Researcher: Which surface of the target, ferroxidase from Euplotes crassus, does this nanobody cover?

Target sequence: MLANKRLLLKTLSARSAFFFCSIPSDKDLPMSKYHEISDHFLESLCEQFEAIDQSEIDDVILSQGVLRIDLADEKSTYIINKQSPNKQIWLSSPMSGPYRFDLDLESNKWVGKGEDCILDLLSKELSEWTGEEVQFVYENDLL

Starting nanobody: EVQLVESGGGLVQAGGSLRLSCVASGIIIADDMLAWYRQPPGNERDWVATIDLDVTNYADSVKGRFTVSRDNAKNTLYLQMNSLEPEDTATYYCWDLPHEIWGQGTLVTVSS

Predicted starting complex, target first:
Amino acid sequence: MLANKRLLLKTLSARSAFFFCSIPSDKDLPMSKYHEISDHFLESLCEQFEAIDQSEIDDVILSQGVLRIDLADEKSTYIINKQSPNKQIWLSSPMSGPYRFDLDLESNKWVGKGEDCILDLLSKELSEWTGEEVQFVYENDLL
Amino acid sequence: EVQLVESGGGLVQAGGSLRLSCVASGIIIADDMLAWYRQPPGNERDWVATIDLDVTNYADSVKGRFTVSRDNAKNTLYLQMNSLEPEDTATYYCWDLPHEIWGQGTLVTVSS
Repeated sequence: MLANKRLLLKTLSARSAFFFCSIPSDKDLPMSKYHEISDHFLESLCEQFEAIDQSEIDDVILSQGVLRIDLADEKSTYIINKQSPNKQIWLSSPMSGPYRFDLDLESNKWVGKGEDCILDLLSKELSEWTGEEVQFVYENDLL
Repeated sequence: EVQLVESGGGLVQAGGSLRLSCVASGIIIADDMLAWYRQPPGNERDWVATIDLDVTNYADSVKGRFTVSRDNAKNTLYLQMNSLEPEDTATYYCWDLPHEIWGQGTLVTVSS
């Protein structure tokens, strides 16, 4: 089966699984499921940002699929939003620029074309910003 | 044919200003997340600025000197570059995130 069309896709490990994430799935994610998962993700992420000390974060606003986070000392703003036509989440980082993430159906994580998922990127950047360890988590890991 | 075309580059003295344009054809870039990148001679392409919705973000090296904007009616992205420094010498590229399209680049040379 795999040999018929995508032989190189079975190589290995977590990195191999990540490579498979950038290849079209055999099953399309239904749009209603995309909305359910992405809305829940943004709501969870909104709550996690709200838990960060207000001396570090000026404002956190989630409206109509757009999560906006204003940092305290600068006019630096994170925008994290749904992009429904592509079933993606997009990120505009004031520290490192633009990204787009796809839902990996095997891990239920939002992953980019590199090895990083969105929460690892945000955890790293917010830890640098605050000077303390900040760890964003997927709600599925808590259940 | 789908393409992004940058223009407005050139030679300028340190402290001077330039305005770059990026015109899209074959696609509509209104409301897209758009970015400017630059590639200094012999170096990798570096992020410069992003515009998404009503939010603009800038790399630290250009913050306060560069302004990104767009004119959706003209299907055009702009970069206003003020107080230019020799370290700003690079080929500047526009990038349209949703379509993953780069322009051909426009060269900016800042002489001391």

Modeller: It lies across several strands and their adjoining loops. The target's V66, T77 and I79 meet CDR2, while its W90 and P98 meet CDR1 and CDR3, with the charged R68 and R100 nearby. Numbering is sequential along each chain, not an antibody scheme. Every structure and binding effect here comes from computation, not measurement.

Researcher: The first edit is L97->Q in CDR3, where the leucine rests against the target's W90, P98, Y99 and R100. Is the variant predicted to hold on as well as before?

Modeller: No, it is predicted to hold on less well. Q97 keeps only the target's W90, although the binder's D52 picks up the target's I79. Glutamine here apparently gives up nonpolar contact without finding a polar partner. The starting design remains the incumbent.

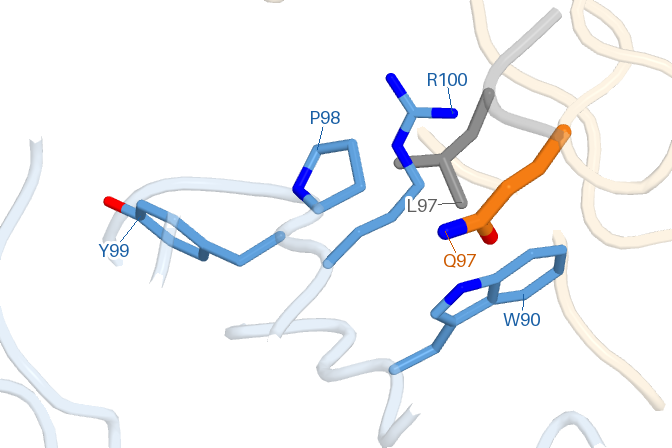
L97->Q beside the target's W90, P98, Y99 and R100, with the old side chain gray, the new one orange and target residues blue. Here and below, any dashes link polar atoms that lie close in one sampled model; the text counts only contacts that most of the models share.

Researcher: In CDR2, N57 hydrogen-bonds to the target's T77 backbone and S92, and touches its P94. Is N57->K tolerated without loss of predicted affinity?

Modeller: No, predicted affinity drops sharply, and the variant cannot be placed reliably on the target. A long, charged lysine probably cannot reproduce the short amide's hydrogen bonds.

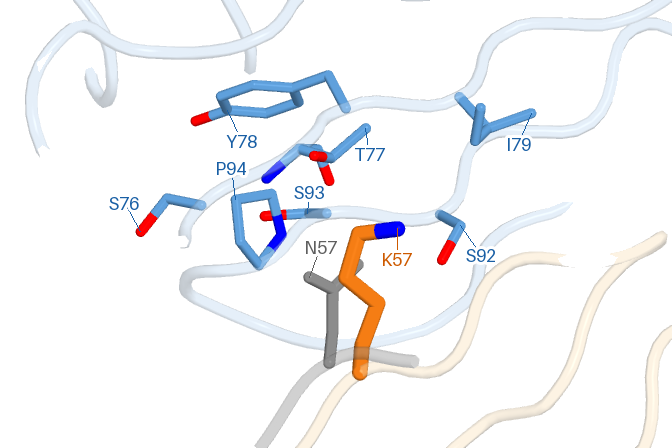
N57->K near the target's T77, S92 and P94.

Researcher: Next come T56->N, L97->Q and P98->D together. The binder's T56 has no steady contact, its L97 covers the target's W90 and P98 through R100, and its P98 touches W90. Describe the change in predicted affinity.

Modeller: Predicted affinity rises, and this design becomes the incumbent. Q97 touches the target's W90 and R100 and hydrogen-bonds to its Y99 backbone. D98 stays against W90, and N56 grazes the target's K75. The binder's D52 and L53 gain contact around the target's I79, while its W95 leaves the target's P98. Since L97->Q alone hurts, replacing the neighbouring proline may let the glutamine reach the backbone, but no single edit can take the credit.

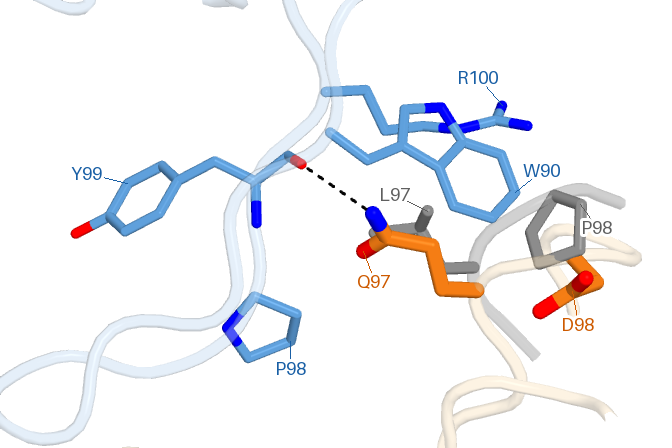
L97->Q and P98->D beside the target's W90, P98, Y99 and R100.

Researcher: Take M33->Q, A35->K and N57->R. In CDR1, M33 touches the target's W90, S92 and P98, and A35 its P98, while N57 bonds to its T77 backbone. Does the model hold on as well as before?

Modeller: No, predicted binding is far weaker, with no trustworthy pose. Polar groups may suit the target's tryptophan and proline poorly, and arginine may repeat lysine's trouble at 57. The effects cannot be separated.

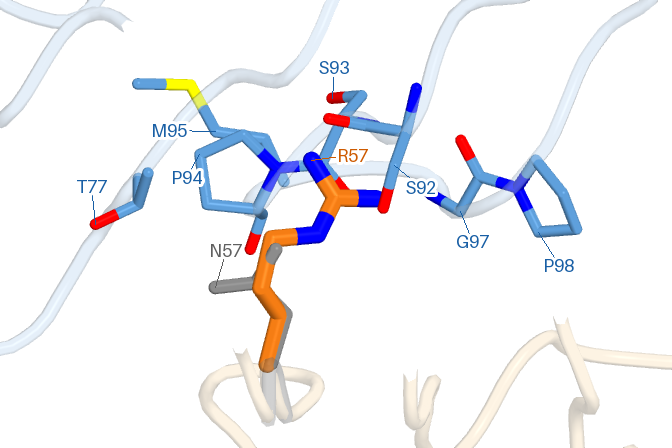
N57->R near the target's T77, S92 and P94, with the variant laid onto the earlier design's pose.

Researcher: In CDR2, D52 contacts the target's I79 and S92, L53 its I79, and N56 just reaches its K75. Are D52->T, L53->A and N56->R tolerated together?

Modeller: Yes, with predicted affinity about unchanged, so the incumbent stays. T52 only brushes the target's S92, A53 has no steady partner, and R56 still grazes K75. The binder's N57 gains a hydrogen bond to S92, which may offset the lost packing.

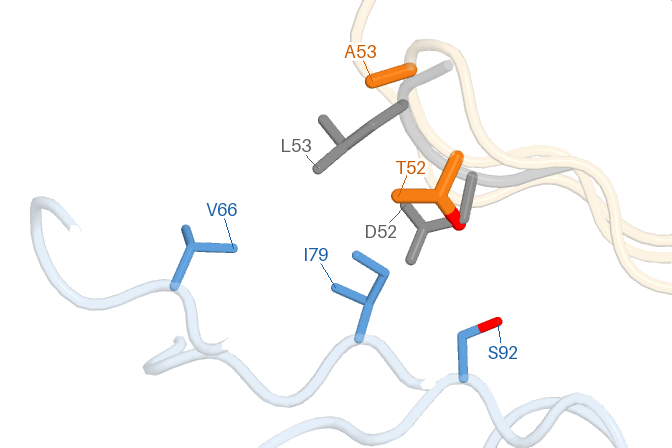
D52->T and L53->A near the target's V66, I79 and S92.

Researcher: The binder's D54 forms a salt bridge with the target's R68. How does predicted affinity change with D54->G?

Modeller: It rises, giving a new incumbent. G54 makes no steady contact, and the binder's D52 loosens from the target's I79 and S92, so the contacts do not explain the gain. Glycine may allow a more comfortable CDR2 turn.

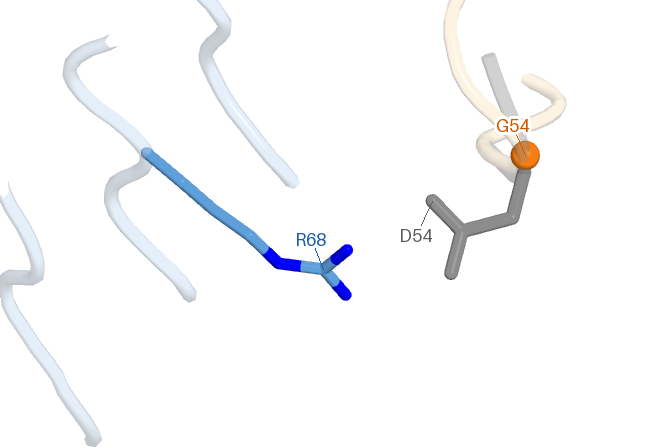
D54->G near the target's R68.

Researcher: N57 still bonds to the target's T77 backbone and touches its P94. With N57->T, is the nanobody expected to hold on as well?

Modeller: No, it is expected to hold on far less well. T57 keeps the P94 contact but loses the hydrogen bond. Being small and polar seems insufficient, and the amide's reach and geometry probably matter.

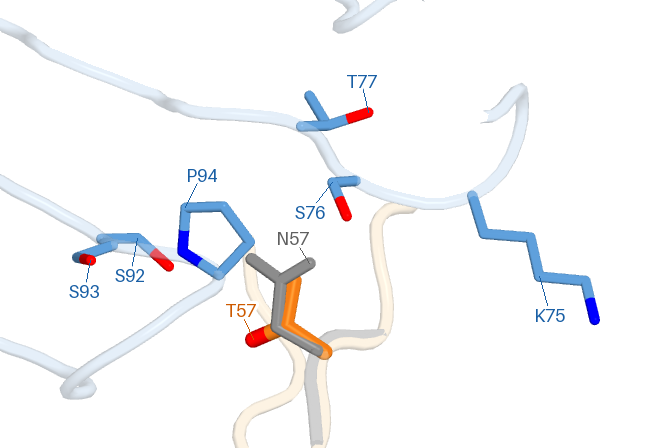
N57->T near the target's T77, S92 and P94.

Researcher: The binder's D98 lies against the target's W90. Is D98->N tolerated?

Modeller: Yes, predicted affinity is essentially unchanged. N98 keeps that contact, and the binder's L53 picks up the target's V66. The negative charge appears dispensable, though the incumbent keeps D98.

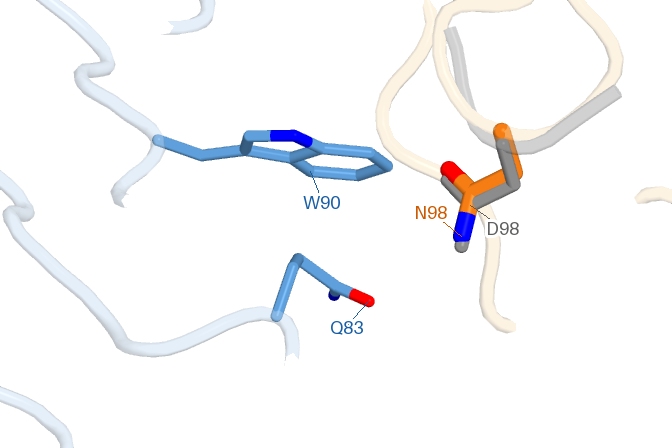
D98->N near the target's Q83 and W90.

Researcher: Consider L53->F, N57->Y and E100->N. L53 touches the target's I79, N57 its T77 backbone and P94, and E100 in CDR3 forms a salt bridge with its R100. What happens to predicted affinity?

Modeller: It falls steeply, and the pose shifts. F53 grazes the target's R100, Y57 moves to its P98, and N100 bonds to its K113 backbone. The binder's W47 and V55 lose the target's P94 and T77, and its E44 approaches the like-charged target E128. Losing the hydrogen bond at 57 and the salt bridge together plausibly unseats the nanobody.

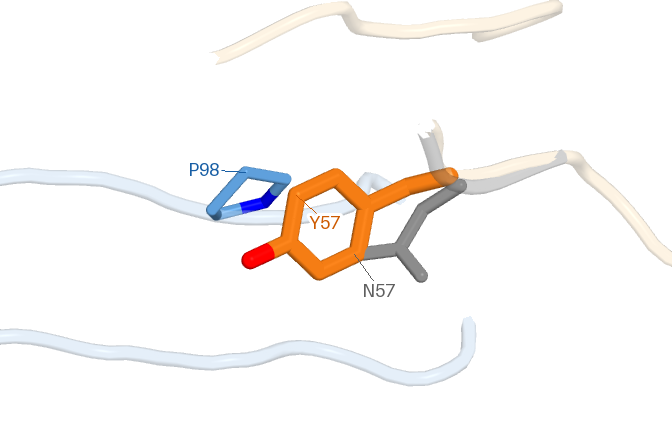
N57->Y near the target's P98, with the old binder laid onto the new pose.

Researcher: Y58 in CDR2 only skims the target's P94. Is the Y58->V variant predicted to hold on as well?

Modeller: Yes, about as well, and the incumbent stands. V58 skims P94 too, while the binder's M33, D52 and L53 gain contact with the target's W90, S92 and V66, respectively. The aromatic ring seems to contribute little.

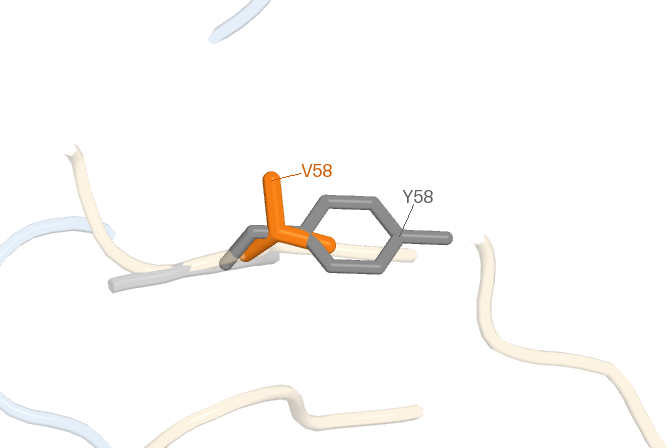
Y58->V, with no target residue close enough to be drawn.

Researcher: Now D52->R, Y58->L and D98->L. D52 lightly touches the target's I79 and S92, Y58 skims its P94, and D98 rests on its W90. Does the model tolerate these?

Modeller: No, much of the predicted affinity is lost, and no dependable pose emerges. Arginine may bury a charge near the target's I79, or leucine may misfit at 98, but this design cannot tell us which edit is responsible.

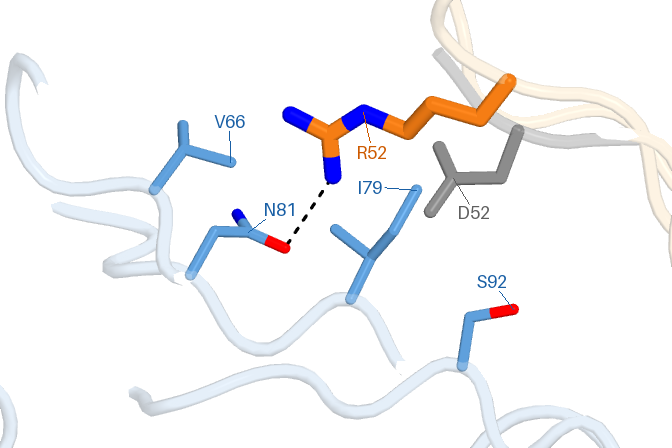
D52->R near the target's V66, I79, N81 and S92.

Researcher: Describe the predicted effect of L53->V, Q97->F and D98->V. L53 touches the target's I79, Q97 and D98 touch its W90, and Q97 also hydrogen-bonds with its Y99 and R100.

Modeller: Predicted affinity falls a long way. F97 lies against the target's W90, P98 and R100 without those hydrogen bonds, V98 hardly reaches W90, and V53 loses I79. The binder's N57 bonds to the target's S92 again. Aromatic packing may not repay the lost polar contacts, though all the edits remain suspects.

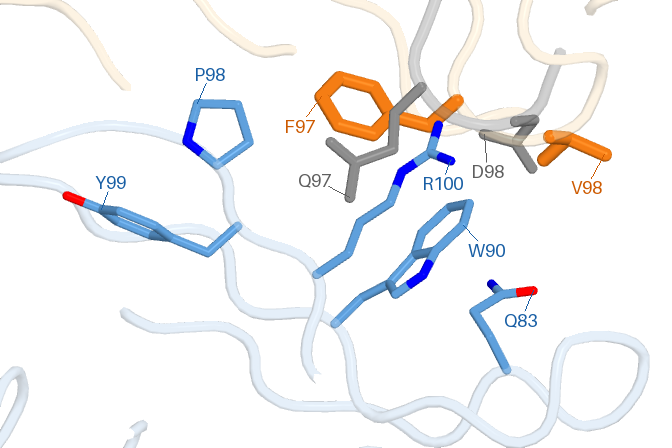
Q97->F and D98->V near the target's W90, P98, Y99 and R100.

Researcher: T50 in CDR2 makes only faint contact with the target's S92, G97 and P98. Does T50->G hold on as well in the prediction?

Modeller: No, its predicted hold is much weaker. G50 has no steady contact, but so small a loss hardly explains the drop. Threonine may fill space beneath the interface or brace the binder's own strand.

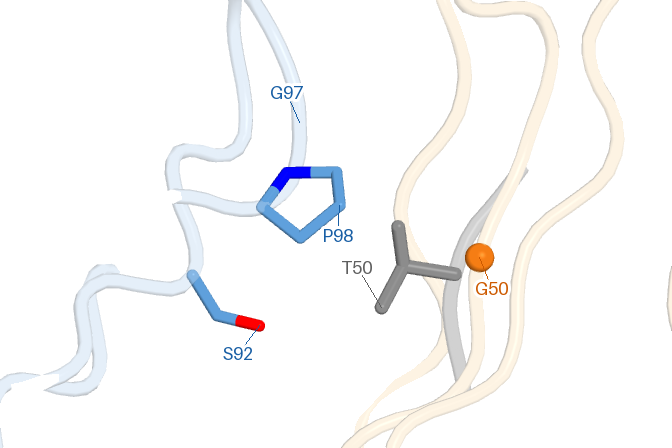
T50->G near the target's S92, G97 and P98.

Researcher: Is D52->S tolerated, given D52's light contact with the target's I79 and S92?

Modeller: Yes, predicted affinity stays about level, and the incumbent remains. S52 has no steady partner and the binder's L53 leaves I79, while its M33 gains the target's W90 and its N57 bonds to S92. The aspartate seems to add little.

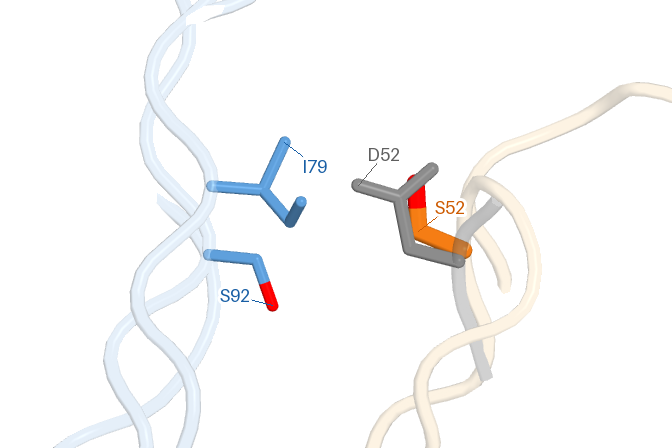
D52->S near the target's I79 and S92.

Researcher: And D52->Y, replacing that same aspartate at the fringe of the target's I79 and S92? Describe the change in predicted affinity.

Modeller: Predicted affinity rises, and this becomes the incumbent. Y52 settles against the target's I79 and N81 and hydrogen-bonds to N81, while the binder's M33 gains the target's W90. Tyrosine probably combines nonpolar surface with a polar tip, reaching where aspartate and serine cannot.

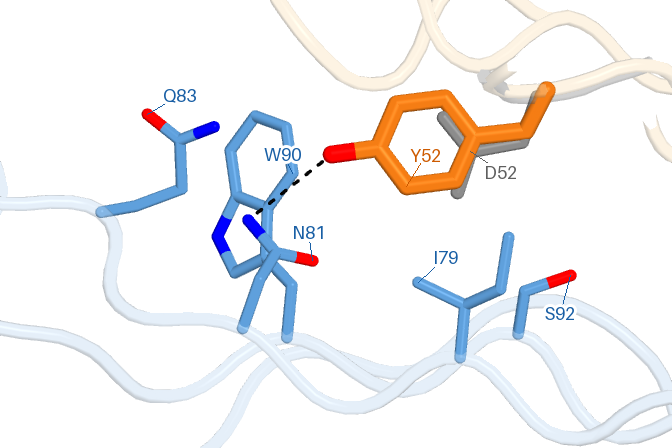
D52->Y among the target's I79, N81, W90 and S92.

Researcher: Y58 still only skims the target's P94. With Y58->L, is the nanobody expected to hold on as well?

Modeller: Yes, about equally well in the prediction, so Y58 stays. L58 makes the same glancing contact. This suggests the earlier failure alongside D52->R and D98->L owes more to those edits.

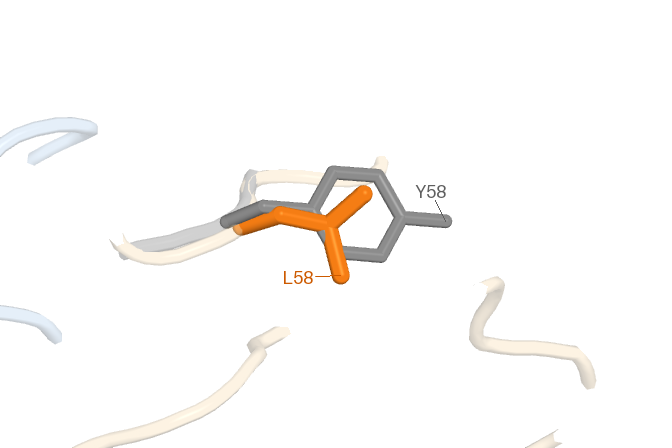
Y58->L, with the old binder laid onto the new pose and no target residue close enough to be drawn.

Researcher: Which design is best overall?

Modeller: The one carrying D52->Y, D54->G, T56->N, L97->Q and P98->D. It is predicted to bind far better than the start, with a confidently modelled interface.

Final nanobody: EVQLVESGGGLVQAGGSLRLSCVASGIIIADDMLAWYRQPPGNERDWVATIYLGVNNYADSVKGRFTVSRDNAKNTLYLQMNSLEPEDTATYYCWDQDHEIWGQGTLVTVSS

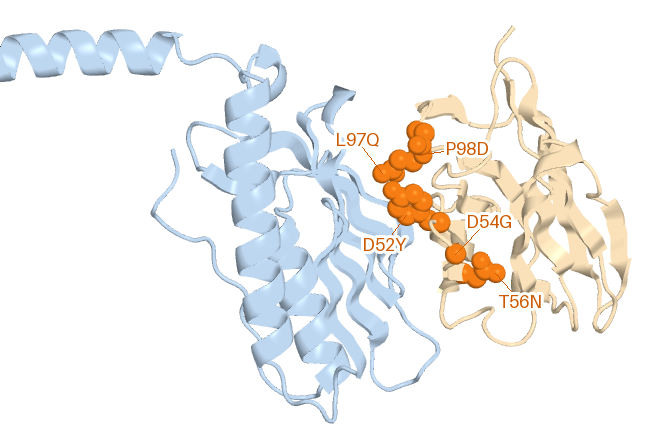
The whole final complex, with the target pale blue, the binder pale orange and side chains that differ from the start as orange spheres.

Researcher: What does this target want from a binder?

Modeller: The predictions favor nonpolar cover with precisely placed hydrogen bonds. The binder's M33, A35, Y37 and W47 cover the target's W90 and its P94 to P98 stretch, while L53 and V55 cover its I79. They favor asparagine at binder position 57 for the target's T77 backbone, tyrosine at 52 for its I79 and N81, threonine at 50 and glycine at 54.

In CDR3, they favor Q97, bonded to the target's Y99 backbone, together with aspartate or asparagine at 98. E100 keeps its salt bridge with the target's R100, though it is never edited alone. Position 58 accepts tyrosine, valine or leucine.

Above all, the predictions argue against replacing N57 or stripping T50 to glycine. Less certainly, because the edits come in groups, they disfavor polar or charged replacements at 33 and 35, arginine at 52, and hydrophobic replacements for the Q97 and D98 pair.